Researcher: The target is a carrier domain-containing protein from Gammaproteobacteria: MSDKMTQVRITDFILDRLSAQTHQPKENIDIQLPLANYGVDSIHALSLCAELEEWLNIEIEPTIAWDYPTIAQMAEFLESEVTAASR

The starting antibody Fv is: VH: QVQLRESGPGLVKPSQTLSLTCTVSGDSISGRFVLWNWIRQRPGRGLEWIGYIFRKEITGYNPSLRSRIAISLETAKNQLSLRLSSVSAADTAIYYCARLQLVKLGSTVYVEMSFWGQGTLVTVSS VL: DIQMTQSPSSLSASVGDRVTITCRASHNVEGYLNWYQQKPGKAPKLLIYAASRLASGVPSRFSGSGSRTDFTLTISSLQPEDFAAYYCQQLDLQPFTFGQGTRLEIK

Predicted starting complex, target first:
């Protein structure tokens, strides 16, 4: 799977979830701002990690929402994990 | 079966630090999708959420108490702890620890809090 | 903070009655709403999670409904052991606030 396309798809997946949760259009969500700025903390952060784990079919350490707290950072890290798992 | 048990001094003097421990058996406190919570109930009052800890370092605290709270894990003893500094009579309460678990329902993730300790009364008095 | 308001504050009912307790959130909490029963001197016991899902081991006479801001706990046929306080709690946004409680007395 292409690494650039995978990262774009992961970014869009996270944007879809934040758009639904915040009731904001995806265009209004800044991928360089912390997820916590959009109310994604505690339960919602863990929920997002669980959803990504199922979708990407890899094991995800749920602390990544705090270690990589922006959409851009999280998507980049997850793309690298997907690439590593496919080998 | 998961069981939680609070312990600590029943009496604390004003201005001191309240320290409580919750011992967990039948489960690891290092669970991937589990938040360990403290909740209290002051006399004649309802339940008040204090805060949680997740995976050693990630905490969330009630803003009304944030400046006075520290929640930590002691993994070797399978325990979580609560420290509440500068206590007053208003901190007299029954203190509970509780386990919050993620539950997936279709594409949506919810939470349940099925496991509580029995509670421990802490009285703040001269 | 999201405020949770329960109604009524207390009520009395007879064995066999249908009892309804409501919980209103000041903000949309989606379906992140739990219900608890607390008997004197005991820890709270989870009855309902996700607004409508019955917790393990809870009798089927308990049910929950609602979404967003308005939620209901129903006991379809009240039993003597249902004498207790009942609390709702939202788990959408920290702090995870509880309602003030409803005391249910059995006549």

How does it sit?

Modeller: Nothing here is measured in a lab: the structures are computed, and each effect is judged from the predicted interface. Numbering is sequential along each chain. Antibody residues are marked heavy or light, and the rest are the target's.

Hydrophobic heavy-chain residues cover Ile43, Leu46, Pro62 and Trp66, flanked by basic residues pairing with glutamates. The light chain meets His23 and His44. Each trial is compared with the template, the best design so far.

Researcher: What about heavy Tyr52 to His and Phe54 to Leu, in CDR-H2? The tyrosine rests on Ser42, the phenylalanine on Leu46, Pro62, Thr63 and Trp66.

Modeller: This is a better predicted binder and becomes the template. Heavy His52 hydrogen-bonds to Ser42, heavy Leu54 keeps Leu46 and Trp66, and heavy Phe33 shifts toward Cys49 and Glu53. Smaller side chains may let the loops settle.

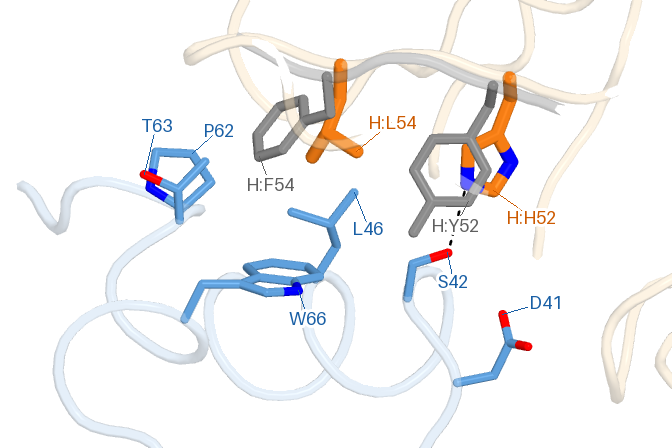
Heavy Tyr52 to His and Phe54 to Leu near Ser42, Leu46 and Trp66, with old side chains gray, new ones orange and target residues blue. Dashes in these pictures mark polar contacts in a single prediction; only those that persist from model to model count as bonds in the text.

Researcher: Next come heavy Lys56 to Arg and, in CDR-L3, light Asp92 to Tyr and Gln94 to Glu. The old residues contact Glu61 and Asp67, His44, and Asp41 and Ser42, respectively.

Modeller: They are predicted to be harmless, without gain, so the template stays. Light Tyr92 reaches the Gln21 backbone, but light Glu94 puts like charge beside Asp41, and light Glu30 loses His23. These effects may cancel.

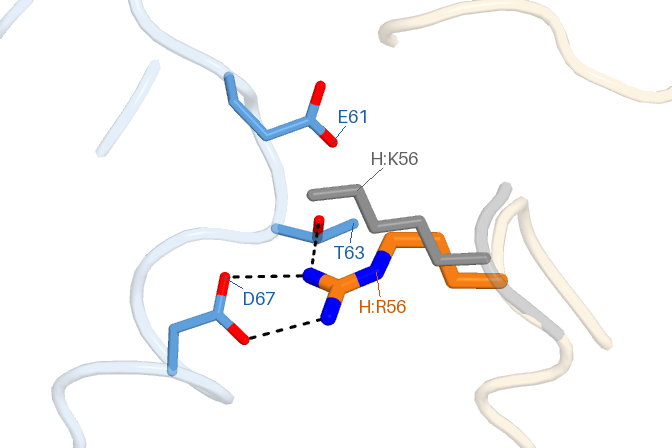
Heavy Lys56 to Arg, with Glu61, Thr63 and Asp67.

Researcher: And heavy Ser107 to Thr with light Glu30 to Arg? The CDR-H3 serine grazes Glu51, and the CDR-L1 glutamate hydrogen-bonds to His23.

Modeller: Predicted binding is about level. Light Arg30 trades His23 for Gln21 and His44, apparently an even exchange.

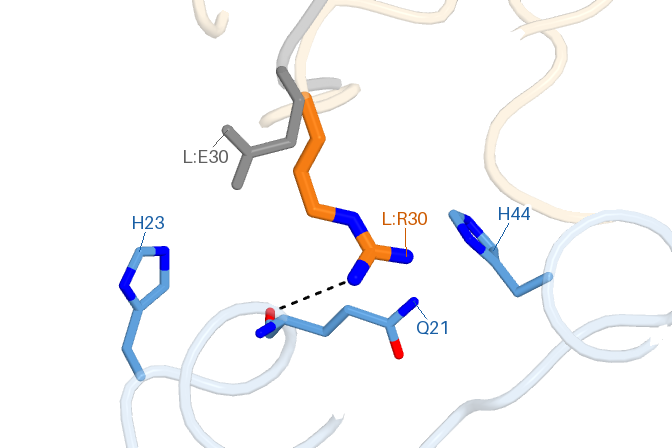
Light Glu30 to Arg, with Gln21, His23 and His44.

Researcher: Suppose light Asp92 to Tyr and Gln94 to Glu return, now with light Glu30 to Asp at the His23 contact?

Modeller: The combination is predicted to be helpful, and all three enter the template. Light Asp30 keeps His23, light Asn28 joins it, and light Glu94 holds Ser42. The shorter acid may suit the neighbouring light Tyr92, which again reaches Gln21.

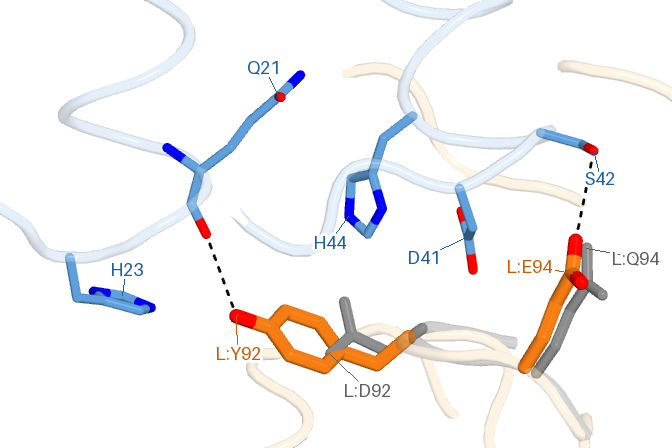
Light Asp92 to Tyr and Gln94 to Glu, with Gln21, Asp41, Ser42 and His44.

Researcher: What of heavy Arg32 to Tyr, Leu100 to Asp and Val109 to Leu, plus light Glu94 to His? The CDR-H1 arginine pairs with Glu53 and Glu59. The others touch Ile43, Ser47 and Glu51, and Asp41 and Ser42, respectively.

Modeller: That makes a far poorer predicted binder. Heavy Tyr32 moves toward Glu61 without those salt bridges, and heavy Asp100 leaves Ile43. Lost charge pairing and lost hydrophobic cover probably both matter.

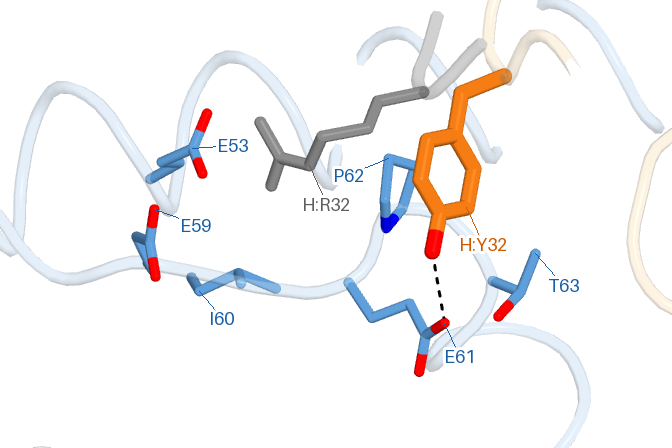
Heavy Arg32 to Tyr, with Glu53, Glu59 and Glu61.

Researcher: How about heavy His52 to Tyr, back at Ser42, with heavy Ser114 to Asp, which has no steady contact?

Modeller: The pair is predicted to be harmless but is not kept. Tyrosine also hydrogen-bonds to Ser42, so either ring seems adequate.

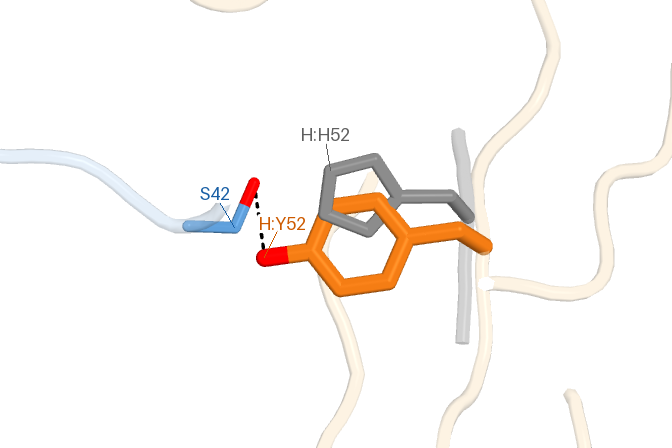
Heavy His52 to Tyr, beside Ser42.

Researcher: Take heavy Ser30 to Thr, Phe33 to Gly and Thr59 to Ala. Only the phenylalanine has steady contacts, with Cys49, Ala50, Glu53 and Pro62.

Modeller: These are predicted to be very harmful. Glycine loses all that packing, and heavy Arg32 loses Glu59. The ring probably fills this space and braces its neighbour.

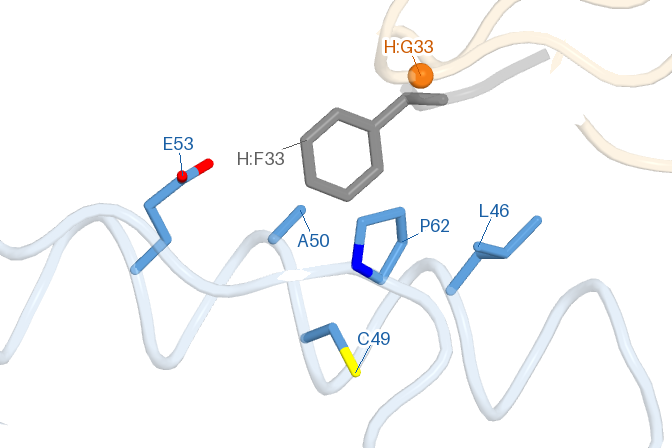
Heavy Phe33 to Gly, with Cys49, Ala50, Glu53 and Pro62.

Researcher: And heavy Phe33 to Asn at that spot, with light Tyr92 to Glu, where the ring meets Gln21 and His44?

Modeller: Again the result is a much poorer predicted binder. Light Glu92 keeps His44 but not Gln21, while heavy Asn33 only brushes Pro62. A small polar group seems unable to replace phenylalanine's broad face.

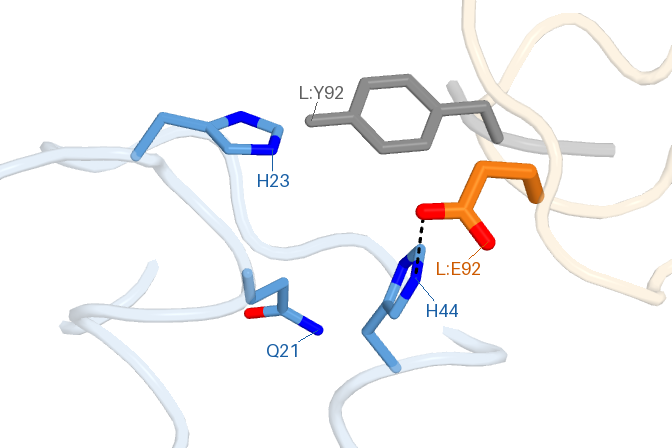
Light Tyr92 to Glu, with Gln21, His23 and His44.

Researcher: What about heavy His52 to Asn with light Leu91 to Met, Tyr92 to His and Glu94 to Gln? In order, they touch Ser42, Ile43, Gln21 and His44, and Asp41 and Ser42.

Modeller: The set is predicted to be harmful. Heavy Asn52 and light Met91 scarcely reach their partners, and light His92 loses Gln21. Removing the like charge near Asp41 apparently cannot compensate.

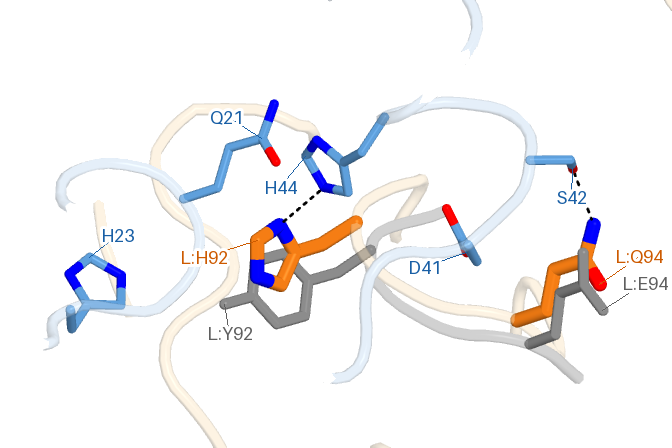
Light Tyr92 to His and Glu94 to Gln, with Gln21, Asp41, Ser42 and His44.

Researcher: Consider heavy Arg32 to Lys, heavy Arg55 to Thr and light Leu93 to Ile. The first pairs with Glu53 and Glu59, the second pairs with Glu61 and rests on Thr63, and the third skims Gly39 and Asp41.

Modeller: This is a poorer predicted binder. Heavy Lys32 preserves both salt bridges, so suspicion falls on heavy Thr55, which cannot pair with Glu61.

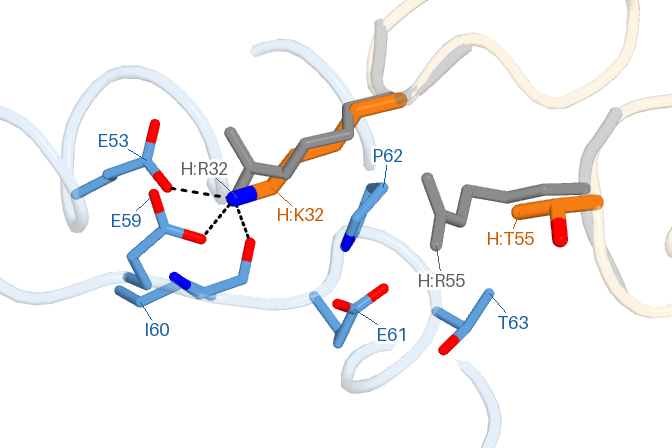
Heavy Arg32 to Lys and Arg55 to Thr, with Glu53, Glu59, Glu61 and Thr63.

Researcher: And heavy Leu100 to His, over Ile43, with light Glu94 to Thr, beside Asp41 and Ser42?

Modeller: Together they are predicted to be harmful. Light Thr94 gains a hydrogen bond to Asp41 but loses Ser42. Heavy His100 and light Leu91 both draw away from Ile43, which likely prefers aliphatic company.

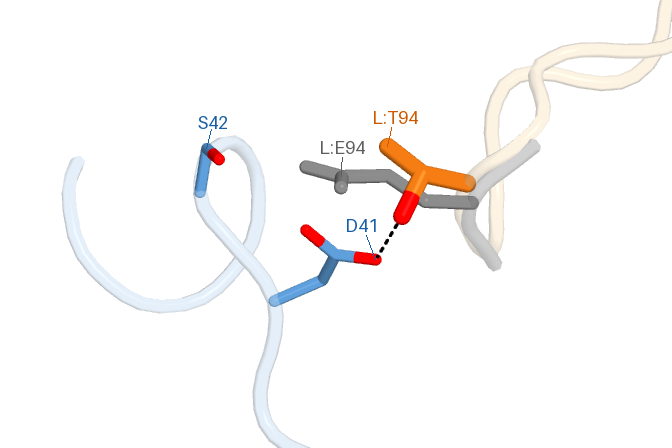
Light Glu94 to Thr, with Asp41 and Ser42.

Researcher: What about heavy Ser107 to His with light Tyr92 to Thr and Leu93 to Arg? The tyrosine holds Gln21 and His44, while the others make only glancing contacts.

Modeller: They are predicted to be harmless, and the template stands. Light Thr92 keeps only the backbone hydrogen bond to His44, suggesting the ring is dispensable.

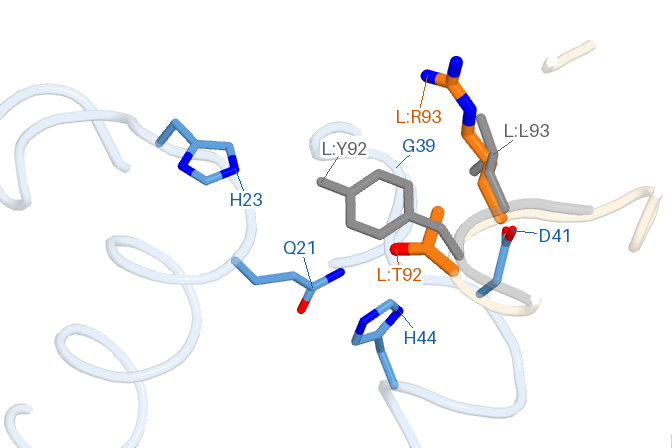
Light Tyr92 to Thr and Leu93 to Arg, with Gln21, Asp41 and His44.

Researcher: Then heavy Ser107 to Ala and light Tyr32 to Leu? The serine grazes Arg17 and Glu51, the tyrosine His44.

Modeller: Predicted binding hardly moves. Neither replacement makes a firm contact, and there was probably little to lose.

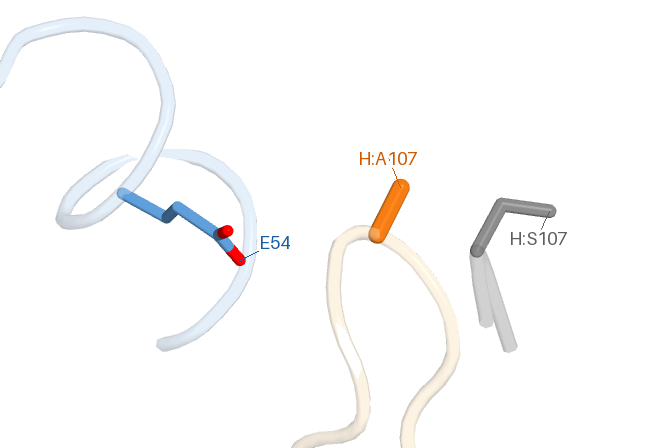
Heavy Ser107 to Ala, shown with Glu54.

Researcher: How do heavy Arg32 to Asn, Leu100 to Phe and Val109 to Thr fare? The originals contact Glu53 and Glu59, Ile43, and Ser47 and Glu51.

Modeller: They give a far poorer predicted binder. Heavy Thr109 hydrogen-bonds to Ser47, but heavy Asn32 retains only Pro62, and heavy Phe100 and Val111 lose Ile43. Hydrophobicity alone seems insufficient there without the shape to fit.

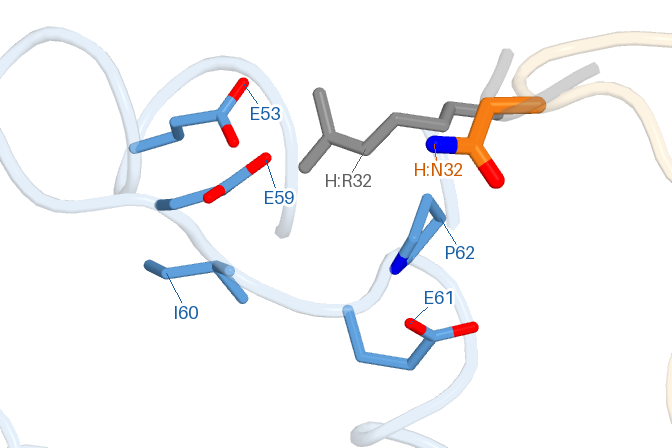
Heavy Arg32 to Asn, with Glu53, Glu59 and Pro62.

Researcher: And heavy Ile58 to Val, on Thr63 and Trp66, with heavy Leu102 to His, on Leu46?

Modeller: This pair is predicted to be harmful. Valine keeps only Trp66, and histidine makes no steady contact. Thinner hydrophobic packing is the likely cost.

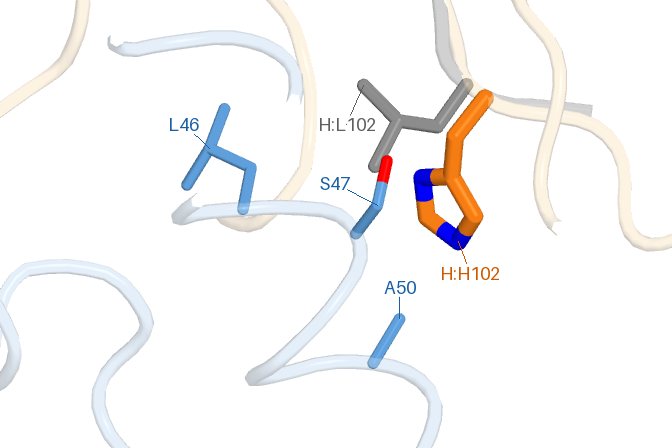
Heavy Leu102 to His, with Leu46, Ser47 and Ala50.

Researcher: Next are heavy Ser30 to Thr and Lys104 to Arg, with light Leu93 to Ser and Phe96 to Leu. The lysine pairs with Glu54, the phenylalanine touches Asp41 and Ile43, and the others touch little or nothing.

Modeller: This is a better predicted binder, and all four join the template. Heavy Arg104 exchanges the salt bridge for a hydrogen bond to the Ala50 backbone. Light Leu96 keeps Ile43, and light Asn28 and Tyr92 now pack against His23. The fit may be snugger, though no single mutation can take credit.

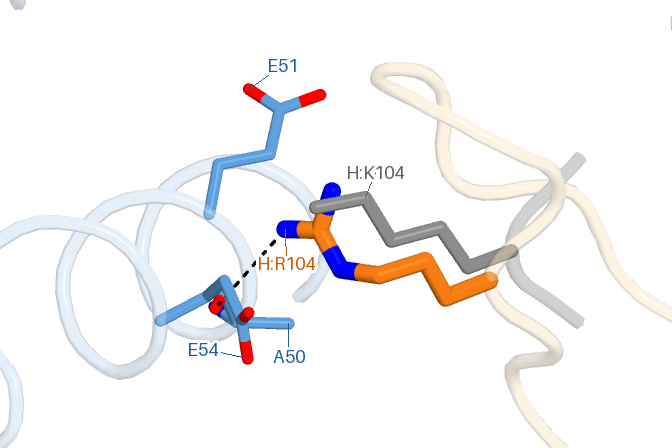
Heavy Lys104 to Arg, with Ala50, Glu51 and Glu54.

Researcher: What about heavy Arg32 to Asp and Arg55 to Leu, with light Asn28 to Asp and Tyr92 to Ile? The arginines pair with Glu53 and Glu61, and both light residues hold His23.

Modeller: These are predicted to be severely harmful. Both salt bridges vanish, as do the hydrogen bonds to His23. Heavy Asp32 also brings negative charge to an acidic patch, which probably repels it.

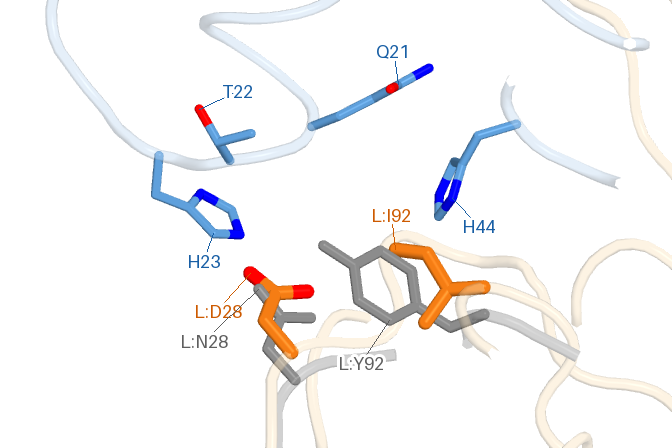
Light Tyr92 to Ile and Asn28 to Asp, with Gln21, His23 and His44.

Researcher: Which design comes out best?

Modeller: The template carrying heavy Arg104 is a far better predicted binder than the start, with a confidently modelled interface: VH: QVQLRESGPGLVKPSQTLSLTCTVSGDSITGRFVLWNWIRQRPGRGLEWIGHILRKEITGYNPSLRSRIAISLETAKNQLSLRLSSVSAADTAIYYCARLQLVRLGSTVYVEMSFWGQGTLVTVSS VL: DIQMTQSPSSLSASVGDRVTITCRASHNVDGYLNWYQQKPGKAPKLLIYAASRLASGVPSRFSGSGSRTDFTLTISSLQPEDFAAYYCQQLYSEPLTFGQGTRLEIK

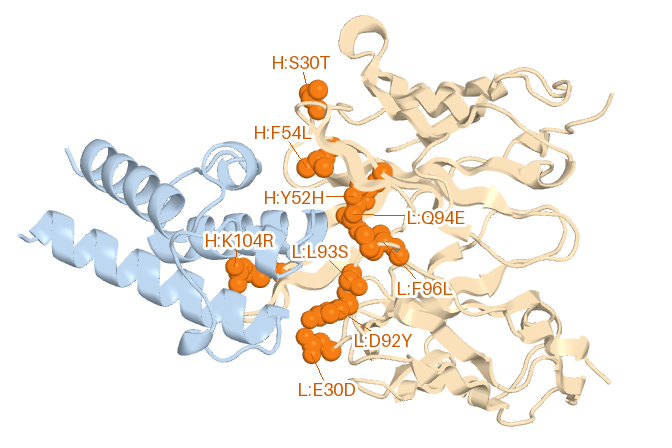
The final complex, target pale blue and binder pale orange, with side chains that differ from the start as orange spheres.

Researcher: So what does this target want?

Modeller: Mutations came in groups, so individual roles are inferred. The predictions favor positive charge at heavy 32 and 55, facing Glu53, Glu59 and Glu61, and a broad hydrophobic ring at heavy 33. They favor aliphatic side chains at heavy 54, 58, 100 and 102 and light 96, covering Ile43, Leu46 and Thr63. Histidine or tyrosine suits heavy 52, and arginine fits heavy 104.

On the light chain, the favored set is Asn28, Asp30 and Tyr92 around His23 and His44, with Glu94 reaching Ser42, although light 92 can tolerate threonine. Heavy 107 and light 93 look permissive. Avoid stripping charge from heavy 32 or 55, shrinking heavy 33, or putting polar or aromatic groups in place of heavy Leu100 and Leu102.